# Nanobody variants against a YchJ-like protein

The target is a bacterial YchJ-like middle NTF2-like domain-containing protein.

Target sequence: MDKFAKCPCDSKLLYQKCCKQYHEGALPARAEALMRSRYCAYALGLSEYIMATTHPEHPEFTADRPRWQKEIENFVKHTRFDRLKVLHSEDGQDTSTVKFTAYLRQADQDASFTETSTFEKVNGKWLYKSGVIKSDPVESA

Starting nanobody (VHH), numbered sequentially along the chain: QVQLVESGGGLVQAGGSLRLSCAASGFIIIRYDMAWYRQAPGKEREWVAAISRILGSTKYADSVKGRFTISRDNAKNTVYLQMNSLKPEDTAVYYCYVKAERDYWGQGTQVTVSA

This is the structural model for those sequences.
Amino acid sequence: MDKFAKCPCDSKLLYQKCCKQYHEGALPARAEALMRSRYCAYALGLSEYIMATTHPEHPEFTADRPRWQKEIENFVKHTRFDRLKVLHSEDGQDTSTVKFTAYLRQADQDASFTETSTFEKVNGKWLYKSGVIKSDPVESA
Amino acid sequence: QVQLVESGGGLVQAGGSLRLSCAASGFIIIRYDMAWYRQAPGKEREWVAAISRILGSTKYADSVKGRFTISRDNAKNTVYLQMNSLKPEDTAVYYCYVKAERDYWGQGTQVTVSA
């Protein structure tokens, strides 16, 4: 990453002063920082960071790490990560939530979504546990 | 409105292949977990394969692992089920499924595998 590049997490900070520390091993103190660092990791293709910060109870968690890594890499390869907007953060002692909109495109199609993510602190480390995507199509009947 | 339309079913001899399509409208498929189910006459509907929202991780029922492949084409808003090495016991109506605010099912497409 260029040392003058803005962080993909849309914090308005340079990458080297924002998410790089977390990708290099610092632990985010708040769930929002973890969420931003994971969005940034997707944008940069840092598959190991994504897997390492996923809670074992998350539905996508799997012991088949090579397959999981290939799935992440394939998704990143076909996705443009345009923006991230954090709408709300609720900090708890061991459980936190973050509501955000990820602005994505795939094959020139809008793939953006809004999610309320739940994070759990396990042995001092925040992990991504689950997410609920807000219904985004006009609801039928 | 949410609609799922399956196609590609038909009659095929054992050992043959078919590709099912599920054309979705009213939602963007990348945002939702999607699945194929099937129902043979006189039996309960059973899960066959799933593809996860966003990442597109795939899972399969043991009875179809190695023979069936679920995939999606986000540009066409379509989910596929490639069925290879078909067996008579694969004969069923195949349904496309998505869970959003509620369950949505397609009308189904018949697959018949003759010995």

All structures, and all gains, losses and ties in binding, are computed rather than measured.

1. The I54F variant is predicted to form a tighter complex with the target than the starting design does. In the binder's CDR2, I54 lies against target F75 and F113, and F54 keeps both while also reaching target I133. The larger ring probably covers more of this hydrophobic patch. The swap is kept, and this variant becomes the reference, the best design so far and the base for the next swap.

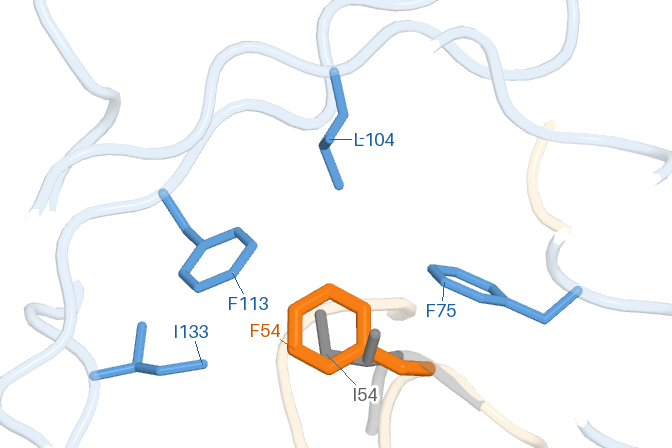
I54F with target F75, L104, F113 and I133, showing the old side chain in gray, the new one in orange and target residues in blue. The close-ups each come from a single predicted structure, whose polar contacts are dashed; a bond that most other predictions lack is treated as absent in the text.

2. Following I28P in CDR1, the complex shows impaired predicted binding. Binder I28 only grazes target D110, and P28 is just as marginal against target E139, so the contacts do not explain the loss. Proline restricts the backbone and may change the shapes the loop can adopt. The reference keeps I28.

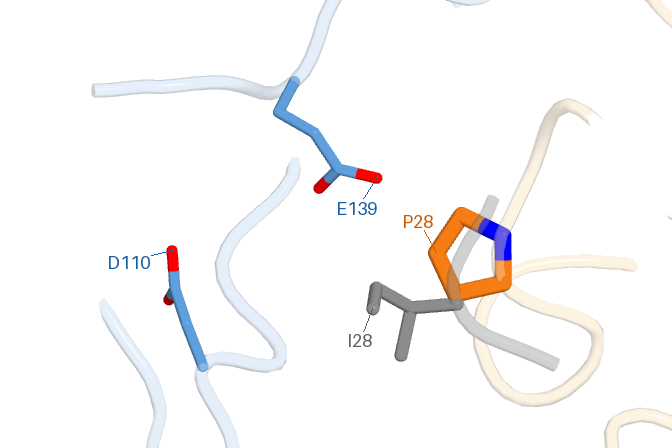
I28P with target D110 and E139.

3. With L55S in CDR2, the binder is expected to hold the target far more loosely than the reference does. Binder L55 rests against target E60, I72 and F75, whereas the serine variant cannot be placed reliably, leaving no new contacts to read. A small polar side chain is probably a poor substitute for leucine beside these largely nonpolar neighbors. The swap is dropped.

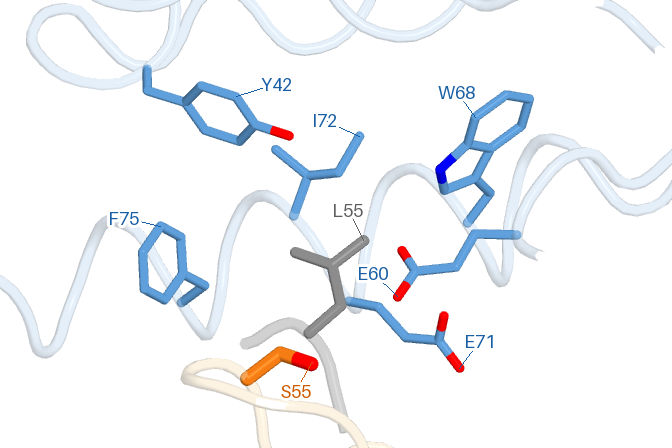
L55S with target Y42, E60, W68, E71, I72 and F75.

4. The complex between the target and the variant carrying I30Y and Y32F, both in CDR1, is modelled as less tight than the reference. Binder I30 touches target Q106, and Y30 adds a hydrogen bond to it and a contact with target F75. Binder Y32 hydrogen-bonds to the backbone of target S135. F32, lacking the hydroxyl, instead lies along target I133, K134 and S135, while binder E101 picks up a bond to that backbone. The added contacts do not account for the loss, and this variant alone cannot assign it to either swap. Neither is kept.

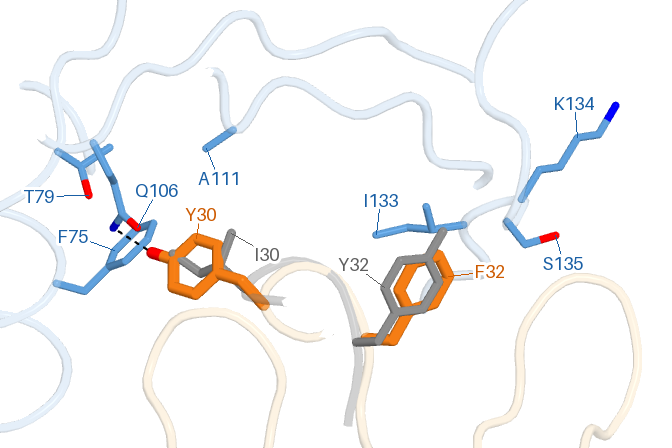
I30Y and Y32F with target F75, Q106, I133, K134 and S135 among the residues drawn.

5. Following I30Y alone, computed binding is weaker than in the reference. Binder Y30 retains the isoleucine's contact with target Q106 and adds a hydrogen bond to it. This swap is therefore unfavorable even without Y32F, although no lost contact says why. The ring may be awkward to accommodate, and a hydrogen bond that replaces one to water often gains little. I30 stays.

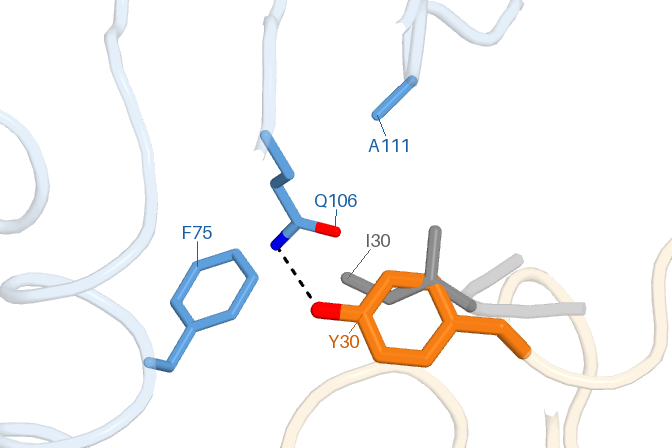
I30Y with target F75, Q106 and A111.

6. With R31H in CDR1 and L55V in CDR2, the binder is predicted to grip the target more tightly. In the reference, binder R31 touches target A111 and hydrogen-bonds to the backbone of S112. H31 bonds to the backbone of A111 instead and sets its ring against target F113 and I133, which binder F54 also meets. Binder V55 keeps the leucine's contacts with target E60 and I72 but trades F75 for E71. Histidine may suit a spot that offers both a backbone partner and a nonpolar surface, though neither swap can be credited separately. Both enter the reference.

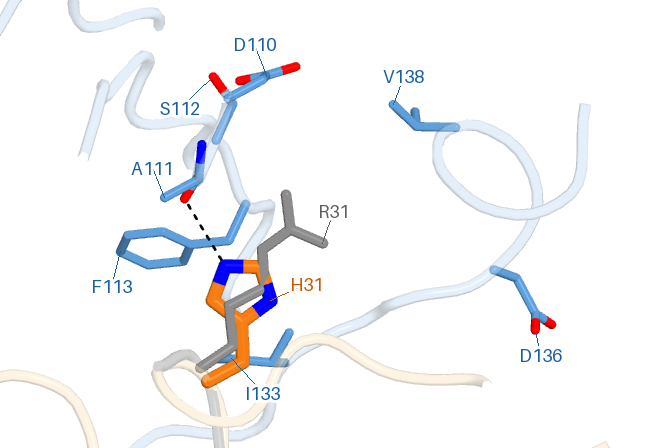
R31H with nearby target residues, including D110, A111, S112, F113 and I133.

7. The V55T variant forms a looser modelled complex with the target than the reference does. Binder V55 sits against target E60, E71 and I72. T55 hydrogen-bonds to E60 and touches E71, I72 and F75, and binder Y32 gains a contact with target S135. Threonine has nearly the shape of valine, with a hydroxyl in place of a methyl, so the likely cost is burying a polar group that the new bond does not repay. V55 stays.

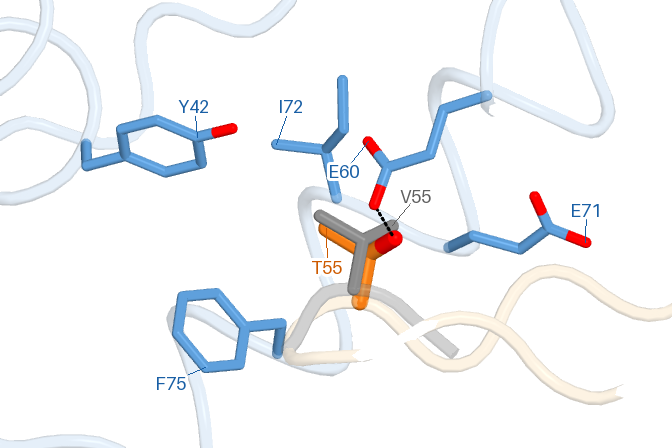
V55T with target Y42, E60, E71, I72 and F75.

8. Following V55R and T58Y in CDR2, predicted binding is severely impaired. Binder R55 forms salt bridges with target E60 and E71, bonds to the E60 backbone and reaches W68, but loses the valine's contact with I72. Binder Y58 keeps the hydrogen bond from its own backbone to target R67 and also leans on that residue. The charge pairing looks attractive, yet a long charged side chain may fit badly where a compact nonpolar one sat. Either swap could be responsible, and both are dropped.

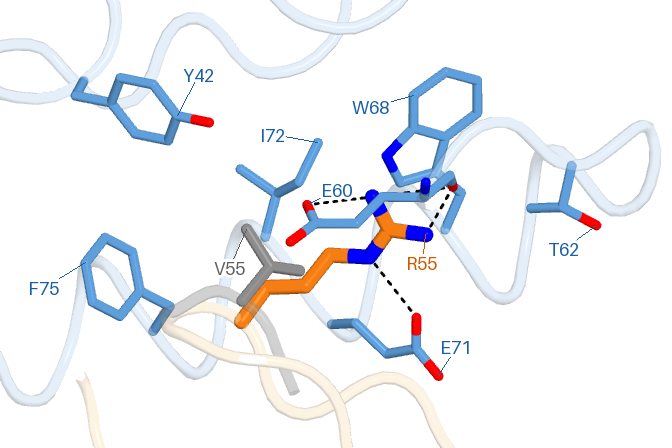
V55R with surrounding target residues, including E60, W68, E71 and I72.

9. As for H31T in CDR1, this binder is expected to hold the target much more loosely. Binder H31 bonds to the backbone of target A111 and lies against F113 and I133, while T31 merely touches A111. Threonine seems too short to span the backbone and the hydrophobic patch. This supports a role for histidine in the reference, without showing how it compares with arginine on its own. H31 stays.

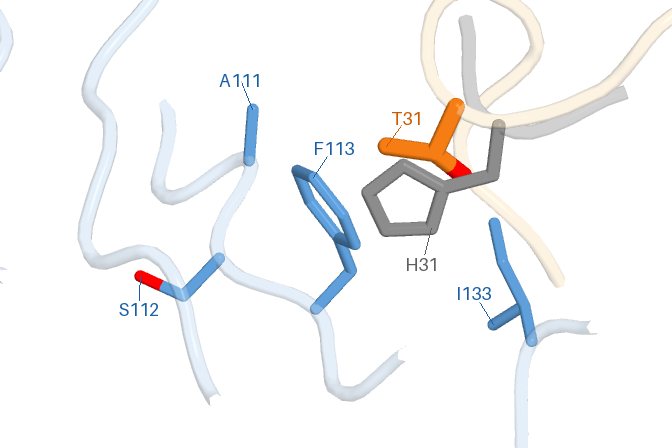
H31T with target A111, S112, F113 and I133.

10. The complex between the target and the I30Y variant, now built on a reference containing H31 and V55, is computed to be far less tight. Here binder I30 already touches target F75 and Q106. Y30 keeps both, adds target A111 and hydrogen-bonds to Q106, while binder V55 gains a contact with F75. Again the contacts do not explain the loss, but its recurrence in a different background suggests that tyrosine is too bulky for this position. The swap is dropped.

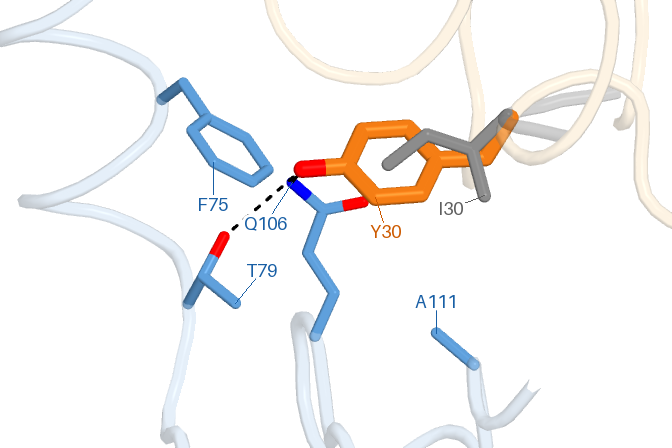
I30Y with target F75, T79, Q106 and A111.

11. Following G56S and K59L in CDR2, the complex shows greatly weakened predicted binding. Binder position 56 only brushes target E71, as either glycine or serine. Binder K59 hydrogen-bonds to the backbone of target P59, whereas L59 has no side-chain donor and makes no lasting contact. Losing that bond is a plausible cause, and glycine may also allow a turn that serine strains, but the two effects cannot be separated. The reference is unchanged.

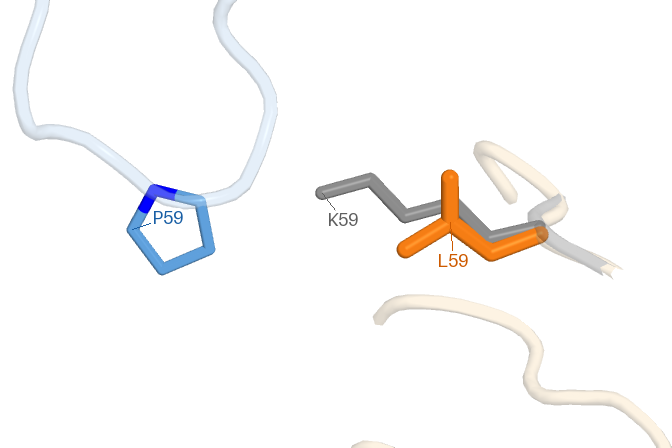
K59L with target P59.

12. With I29V in CDR1, the binder is predicted to bind about as well as the reference. Neither I29 nor V29 stays in contact with the target, which probably explains why trimming this side chain matters little. Binder V55 gains a contact with target F75, without an evident benefit. The reference keeps I29.

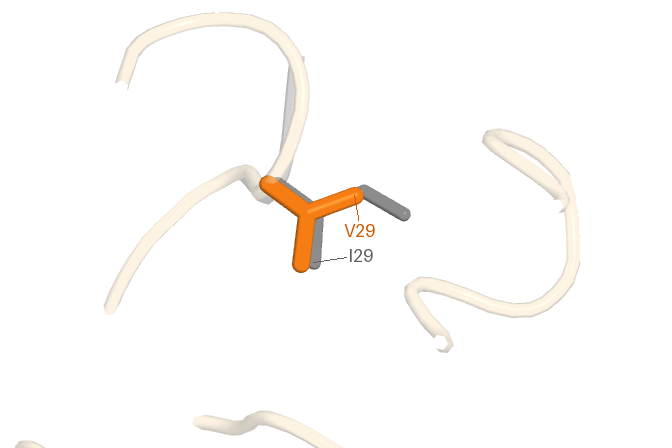
I29V, with no target residue near enough to be drawn.

13. The V55A variant gives a far weaker modelled complex with the target than the reference does. Binder V55 fits against target E60, E71 and I72, while the placement of the alanine variant is too uncertain to describe. Alanine is nonpolar but small. Taken with serine and threonine, it suggests that this CDR2 position needs both hydrophobic character and enough bulk. V55 stays.

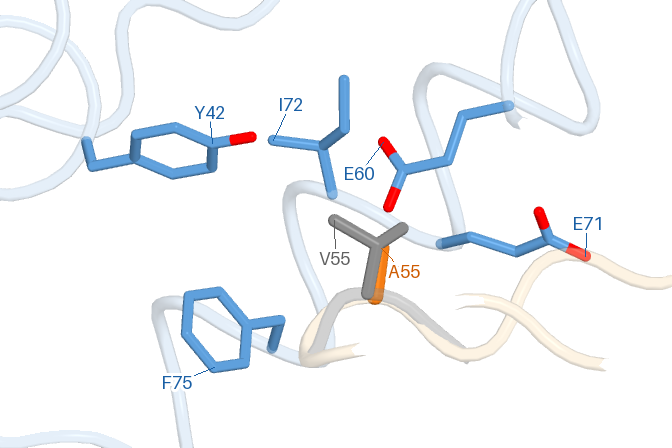
V55A with target Y42, E60, E71, I72 and F75.

14. Following I30V and Y32F in CDR1, computed binding declines. Binder I30 rests on target F75 and Q106, but the shorter V30 only skims Q106 and A111. Binder Y32 hydrogen-bonds to target S135, and F32 loses that bond and scarcely reaches I133. Both swaps thin the interface, so either or both may contribute. Neither is carried forward.

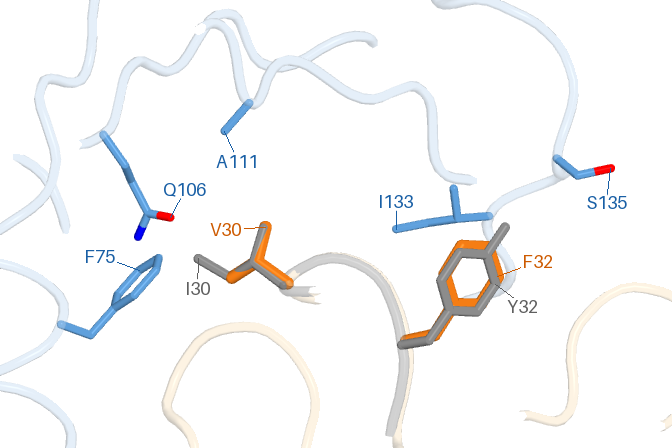
I30V and Y32F with target F75, Q106, A111, I133 and S135.

15. As for S57T in CDR2, this binder is expected to hold the target more tightly than the reference does. Binder S57 hydrogen-bonds to target E71. T57 preserves that bond, adds one to the backbone of target E60 and nestles against E60 and T62. Nearby, binder V55 gains a contact with target Y42, and binder K59 gains a bond to the backbone of target F61. The extra methyl probably fills space and steadies the hydroxyl, helping the loop settle. The swap joins the reference.

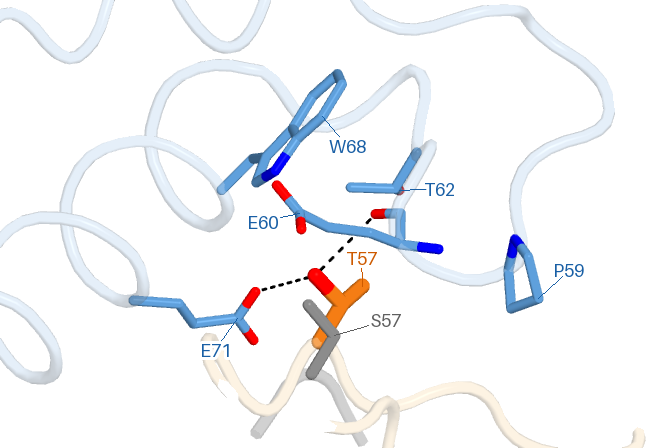
S57T with target P59, E60, T62, W68 and E71.

16. The complex between the target and the T57N variant is predicted to be less tight than the reference. Binder N57 still touches target E60 and bonds to its backbone, but it loses the contact with T62 and meets E71 without a hydrogen bond. Serine and threonine both make that bond, so a short hydroxyl side chain appears better placed for the glutamate than a longer amide. T57 stays.

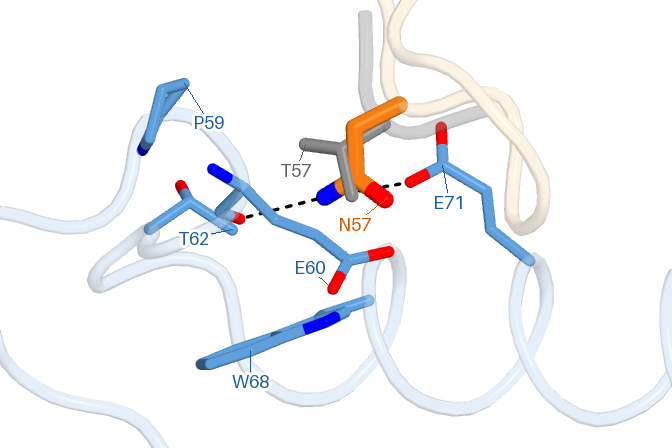
T57N with target P59, E60, T62, W68 and E71.

The best design overall is variant 15, which carries R31H, I54F, L55V and S57T. It is predicted to bind far better than the starting design, and its interface is modelled with confidence.

Final sequence: QVQLVESGGGLVQAGGSLRLSCAASGFIIIHYDMAWYRQAPGKEREWVAAISRFVGTTKYADSVKGRFTISRDNAKNTVYLQMNSLKPEDTAVYYCYVKAERDYWGQGTQVTVSA

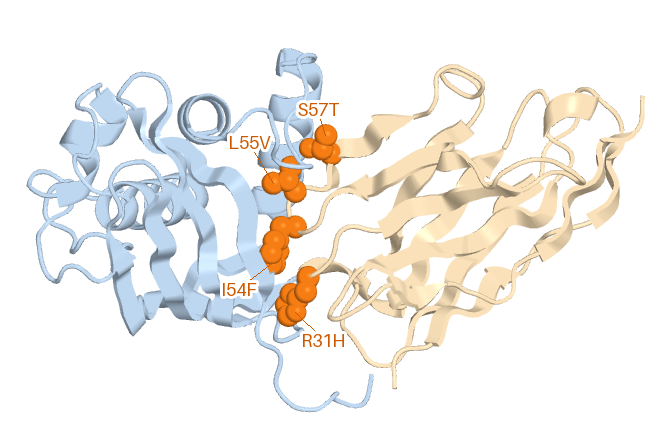
The whole final complex, with the target in pale blue, the binder in pale orange and the side chains that differ from the start as orange spheres.

Against this target, the predictions favor an interface carried by CDR2 and CDR1, with a closely fitted hydrophobic center. Binder position 54 favors an aromatic ring against target F75, F113 and I133. Position 55 favors a medium-sized, branched nonpolar side chain, with valine meeting target Y42, E60, E71, I72 and F75. In CDR1, isoleucine suits position 30 beside target F75 and Q106, and histidine at 31 links the target's A111 backbone to F113 and I133.

Around that center, the predictions favor well-placed hydrogen bonds, especially from a threonine at binder position 57 to target E71 and the E60 backbone. The final model also has binder K59 bonding to the backbone of target P59 and F61, binder T58 bonding to target R67, and binder R53 forming a salt bridge with target E115 and a hydrogen bond to Y128, although no variant isolates their contributions.

The predictions disfavor small or polar side chains at binder position 55, tyrosine at 30, threonine at 31, asparagine at 57 and proline at 28. V55R, T58Y, G56S, K59L, I30V and Y32F appear only in unfavorable pairs, so the case against each is less certain. Extra contacts alone are a poor guide here, and predicted binding seems to depend more on matching each side chain's size and polarity to its site.